The target is an archaeal PUA domain-containing protein.

Target sequence: MSRHIVSKRELKDIQRQVDALGIGTISLEGMEVEENRDEKIYYVSGKPVIYYKNFLVPTLFFINSTKPGMKWVTVDNGAVPHITNGANVFAQGISDMDRNVQKDDMVFIKNLDGIFIAVGISQLSGEEIMKNRKGEAIKTIHYPGDKIFQAYHEK

Starting binder sequence: SSIEESYRKLIIQLEEFFIDQVEEIIEEEGENGEDAREKIEKAEKQYPLQIDFLLTLFDMFFFNN

Folding the sequences together gives this model.
Amino acid sequence: MSRHIVSKRELKDIQRQVDALGIGTISLEGMEVEENRDEKIYYVSGKPVIYYKNFLVPTLFFINSTKPGMKWVTVDNGAVPHITNGANVFAQGISDMDRNVQKDDMVFIKNLDGIFIAVGISQLSGEEIMKNRKGEAIKTIHYPGDKIFQAYHEK
Amino acid sequence: SSIEESYRKLIIQLEEFFIDQVEEIIEEEGENGEDAREKIEKAEKQYPLQIDFLLTLFDMFFFNN
């Protein structure tokens, strides 16, 4: 499957959706897309920066470039290897987080040193997570070694 | 730099975890068990992808690629 340059109209639509995420901006100049059925992977300078299936997911390359200051979740060192393997995040493994997180928000998971290691969907509000401190809190949807990384690595 | 050391520490952490994961599978299931081989193969597929991600990210950040 080959990549091709996104149209000016699609670039504008992507920029609008990225702005709505509130996660910062990268240059989208020369953005290419690789499509497979209902899935799209968007590339800038050869790196996957956005994945689309039903909604946009910024990749770990995107968010490590912008280092979002909202919807962040910092996890304990002990949780890091499990999360990088695709495990969900338990409330007990969260060291700190943005209190403005609501249930069903996309969240950006980082280690103690500020390296973003996964993207997830919060199952509870930040208040509920930090107050109750038990159970699965975040469903991991993007991590090192997932299908986005497998597609990128094969090239 | 402090940032370079942060990436280095994470890479080492994932390497140690990978080694420990394989050792634990062997201890629990035996080296030649069908479940052990499947679990080890999965880990061996995922681990290089995780390291390649971190090295790529480190290169982007440190060398401005």

All structures and outcomes here are computed predictions, with no measurement of binding behind them.

The first step changes the binder's second helix with Q46L/Q50M, and the design ranks about the same. Q46 only grazes the target's N85, Y143 and G145, whereas leucine settles against them. Methionine gives up Q50's hydrogen bonds to the target's N85 and T84 backbone but still lies against T84 and P144. Added packing may offset the lost bonds. The starting design stays.

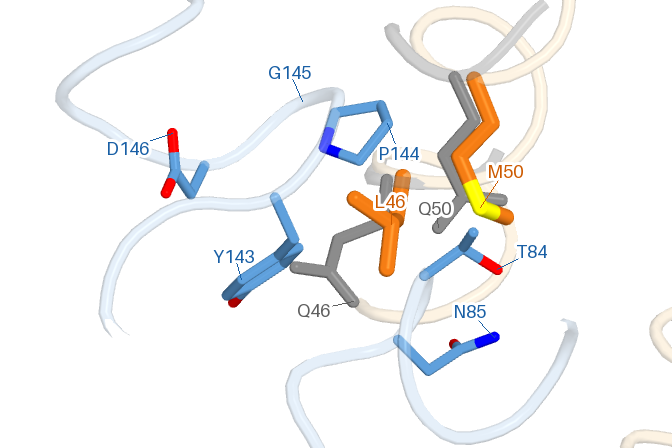
Q46L/Q50M near the target's T84, N85, Y143, P144 and G145, with old side chains in gray, new ones in orange and target residues in blue. Here and below, any dashes link polar atoms that lie close in one sampled model; the discussion ignores those that don't recur across predictions.

Y7F, in the binder's first helix, also leaves the ranking essentially unchanged. Both rings rest on the target's I115, so the tyrosine hydroxyl appears to contribute little. The change is not kept.

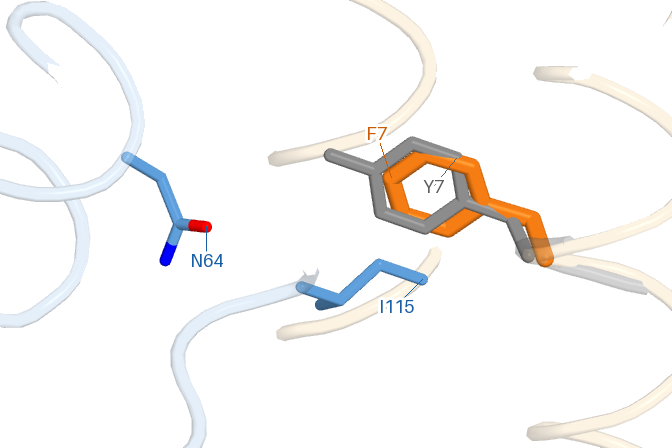
Y7F beside the target's N64 and I115.

With L10P, the design ranks far worse. L10 sits against the target's I115, and the proline variant cannot be placed on the target with confidence. Proline lacks the backbone NH that a helix uses for hydrogen bonding, so it probably distorts the first helix as well as removing a hydrophobic contact.

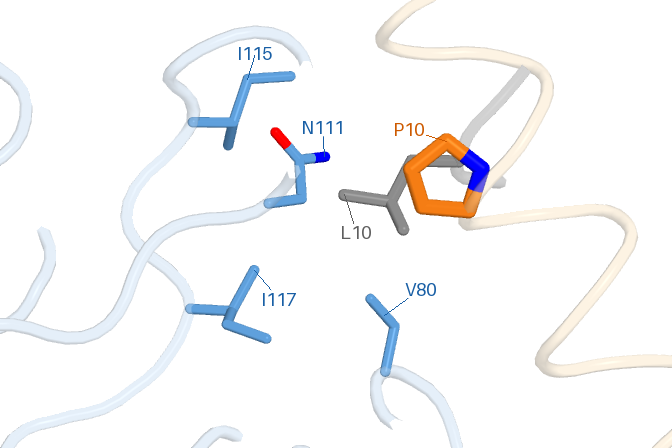
L10P with the target's V80, N111, I115 and I117.

Q21D/Q50V underperforms by a wide margin in silico. Q21, in the first helix, loses its faint contact with the target's N85. Valine at 50 still touches the target's P144 but no longer reaches T84 or N85. Since the methionine variant did without those hydrogen bonds, valine's short, branched shape is a plausible problem, though Q21D may share the blame.

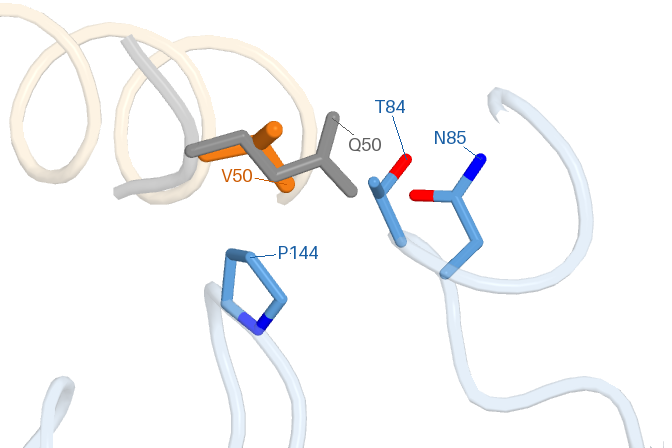
Q50V near the target's T84, N85 and P144.

K45Q makes no real difference to the ranking. This lysine in the second helix just brushes the target's Q150, and glutamine makes no lasting contact, so neither seems to matter much. K45 stays.

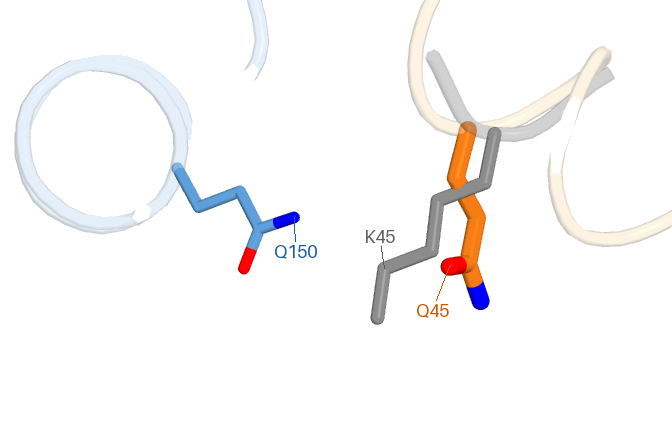
K45Q and the target's Q150.

The modelled interface deteriorates sharply with L14F/F53I. Position 14, in the first helix, meets the target's P81 with either side chain. In the second helix, F53 nestles among the target's L60, F61, P144 and F149, while isoleucine reaches only P144, and the binder shifts. Leaving that hydrophobic pocket underfilled is a likely cause, although extra bulk at 14 could contribute.

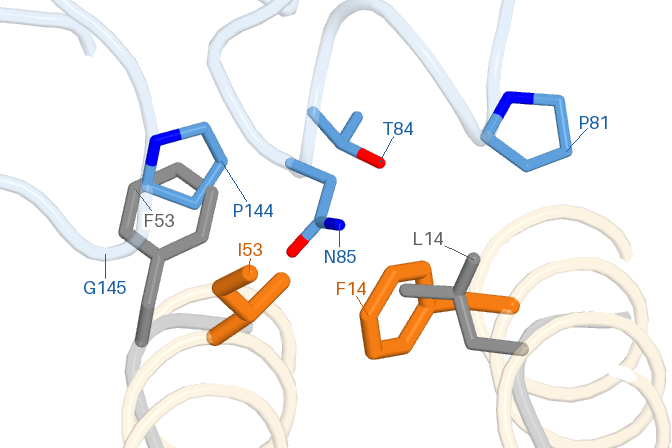
L14F/F53I near the target's P81, T84, N85, P144 and G145, with the old binder overlaid on the new pose.

Y7W ranks much worse. Tryptophan keeps the contact with the target's I115 and adds one with N64, but over in the second helix, the binder's L49 comes away from the target's G145, Q150 and H153. Given that phenylalanine is tolerated, the larger ring may disturb how the binder sits.

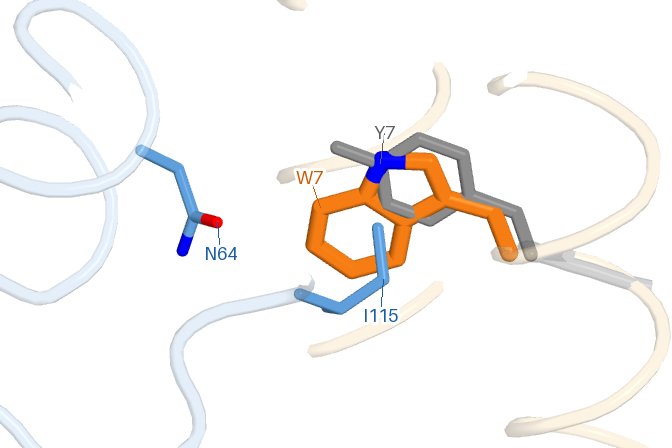
Y7W beside the target's N64 and I115.

F17M, in the first helix, underperforms in silico. Methionine touches the same target residues as phenylalanine, P81 and H82, while the binder's Q50 loses its packing against the target's T84. A flat, rigid ring probably suits the proline and histidine rings better than a flexible chain does.

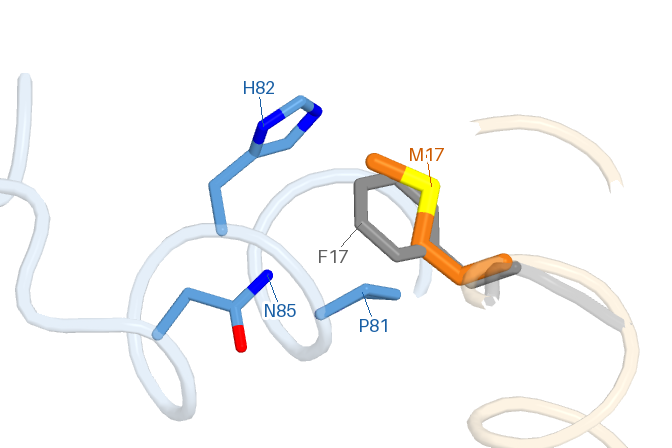
F17M with the target's P81, H82 and N85.

E5R ranks better. Neither glutamate nor arginine at this spot in the first helix makes a stable contact with the target, so the contacts do not explain the gain. Reversing the charge might help through longer-range electrostatics, perhaps with the target's D113, but that is conjecture. This becomes the best design so far, and R5 is carried forward.

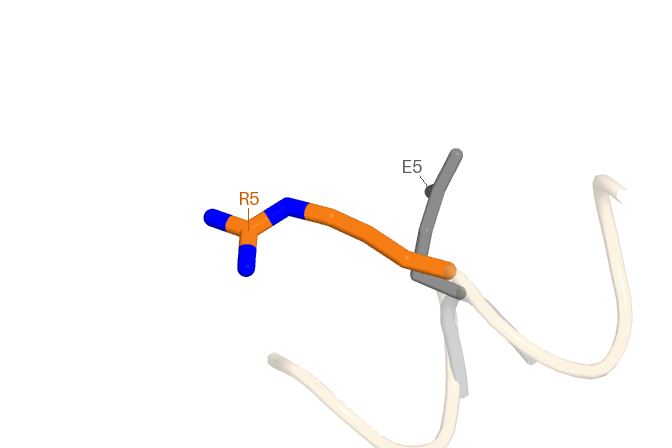
E5R, with no target residue close enough to draw.

Against that design, D52L/T56D in the second helix ranks far worse. D52 donates its side chain to a hydrogen bond with the target's H153, which leucine hardly reaches. T56 lies against the target's F61 and H153; aspartate keeps F61 but trades H153 for a hydrogen bond to Y152. Both changes loosen the contact with H153, and this step cannot separate their effects.

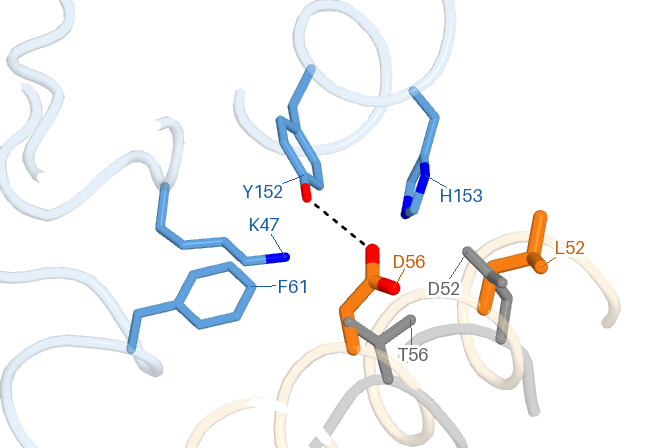
D52L/T56D near the target's K47, F61, Y152 and H153.

Q50Y makes the modelled interface deteriorate badly. Glutamine rests on the target's T84 and hydrogen bonds to N85, whereas tyrosine finds no stable partner. The binder moves, with its F53 and L57 both pulling away from the target's F61. Together with the methionine and valine variants, this suggests a site that takes a long, slender side chain but has no room for a ring.

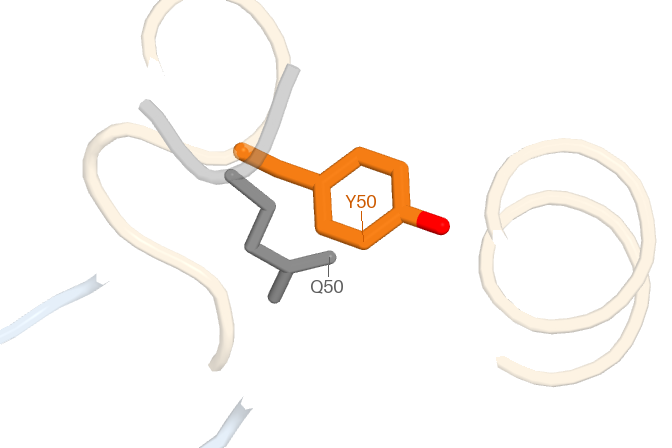
Q50Y, with the old binder overlaid on the new pose and no target residue close enough to draw.

K9R/T56D ranks worse than the best design so far. Arginine preserves the salt bridge that K9, in the first helix, makes with the target's D113. Aspartate at 56 again exchanges contact with the target's H153 for a hydrogen bond to Y152. Suspicion falls on T56D, the less conservative change.

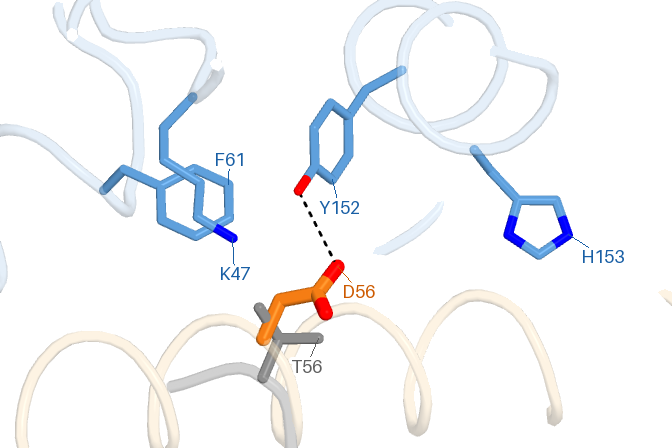
T56D among the target's K47, F61, Y152 and H153.

D52A/L57V underperforms heavily in silico. Alanine touches the target's H153 but cannot hydrogen bond to it. Valine keeps L57's partners on the target, F61 and N64, though it is shorter and less favorable in a helix. The lost bond, looser packing or both could be responsible.

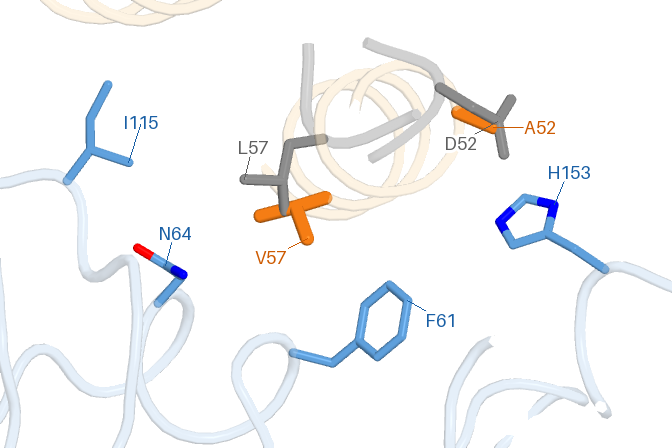
D52A/L57V with the target's F61, N64, I115 and H153.

D52N/F53Y also ranks far worse. Asparagine retains the hydrogen bond to the target's H153, without the negative charge. Tyrosine keeps F53's hydrophobic neighbors and adds hydrogen bonds to the target's H142 and L60 backbone. Extra bonds need not mean a better design: burying a hydroxyl may cost more than they return, or the charge at 52 may matter.

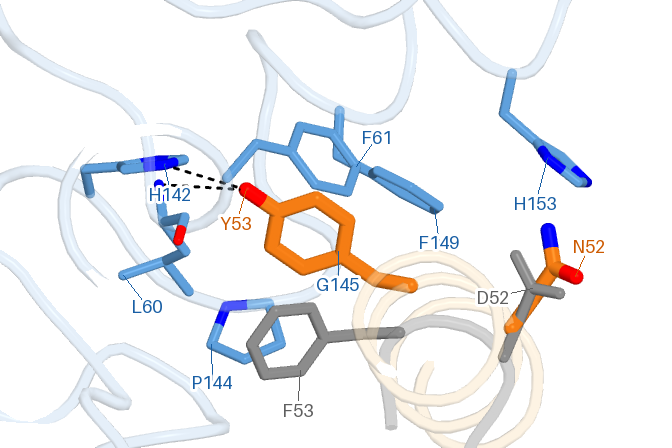
D52N/F53Y among the target's L60, F61, H142, P144, F149 and H153.

With T56D on its own, the modelled interface deteriorates greatly. Aspartate stays against the target's F61 but loses H153, and the binder's L49 slips off the target's G145. A charged group probably fits this aromatic patch less well than threonine with its methyl group. This change could account for both earlier losses involving it, though the contacts do not explain the milder drop with K9R.

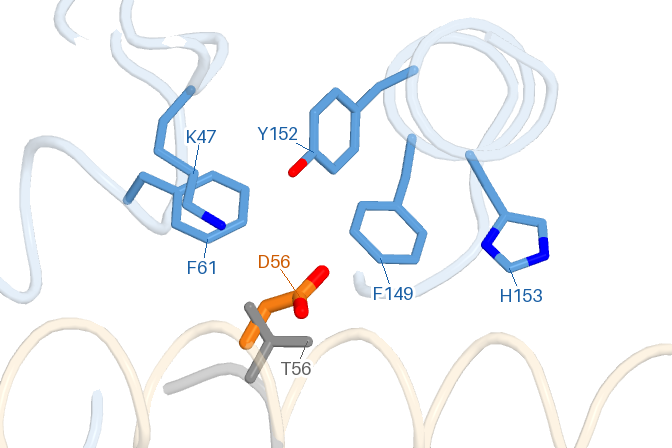
T56D near the target's K47, F61, F149, Y152 and H153.

S6A, in the first helix, ranks worse. Serine lies against the target's D113, and alanine keeps that contact while also touching I115. The loss of a hydroxyl beside an aspartate may be unfavorable, but the contacts offer no clear explanation.

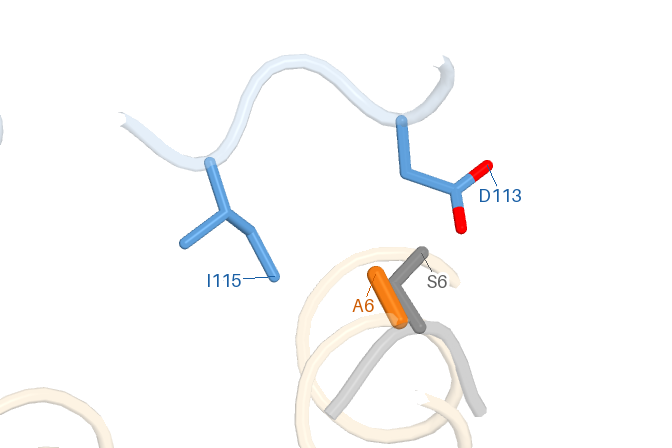
S6A beside the target's D113 and I115.

S6A/Y7L outperforms the best design so far in silico. Alanine again touches the target's D113 and I115, and leucine takes over tyrosine's place on I115. In the second helix, the binder's M60 now settles against the target's N64 and S65. Because S6A alone ranks worse, Y7L is what turns the result around, although it is untested without A6. A smaller side chain at 7 may let the binder seat more comfortably, which fits the poor showing of tryptophan. Both changes are kept.

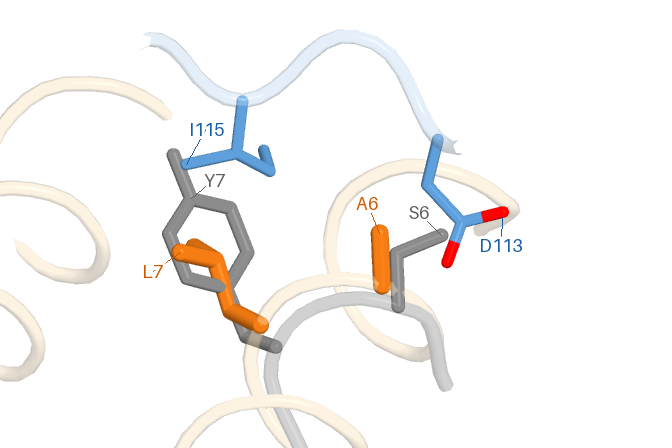
S6A/Y7L beside the target's D113 and I115.

L49Y/M60D, in the second helix, ranks much worse than this updated design. Tyrosine keeps L49's contacts with the target's G145 and Q150 and reaches H153, which the binder's T56 loses. Aspartate at 60 leaves the target's N64 and S65 for a salt bridge with K47. An exposed salt bridge may be poor compensation for methionine's packing, or tyrosine may crowd its neighbors.

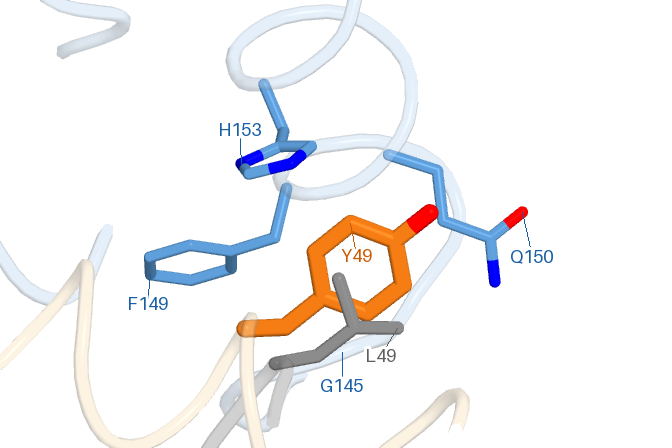
L49Y with the target's G145, F149, Q150 and H153.

The best design overall is therefore E5R/S6A/Y7L, which ranks better than the start and has a confidently predicted interface.

Final binder sequence: SSIERALRKLIIQLEEFFIDQVEEIIEEEGENGEDAREKIEKAEKQYPLQIDFLLTLFDMFFFNN

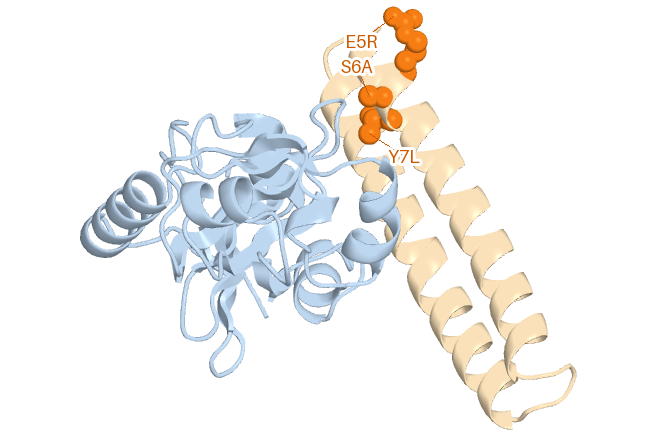
The final complex, with the target in pale blue, the binder in pale orange and side chains that differ from the start as orange spheres.

For this target, the predictions favor two helices carrying well-fitted, mostly hydrophobic side chains. On the binder's first helix, L7 and L10 cover the target's I115, with leucine at 7 favored in combination with A6. A positive side chain at 9 pairs with the target's D113, Q13 hydrogen bonds to the N77 backbone, and L14 and an aromatic F17 meet P81. Arginine is preferred to glutamate at 5, despite making no stable contact.

On the second helix, the predictions favor phenylalanine at 53, in the pocket formed by the target's L60, F61, P144 and F149. They also favor a long, unbranched side chain at 50, beside the target's T84, and threonine over aspartate at 56. L49, D52, L57 and M60 look worth keeping, although, like L14 and F53, they are only ever changed in pairs. The things to avoid are proline at 10, oversized rings at 7 and 50, a negative charge at 56, and trading close packing for new polar contacts.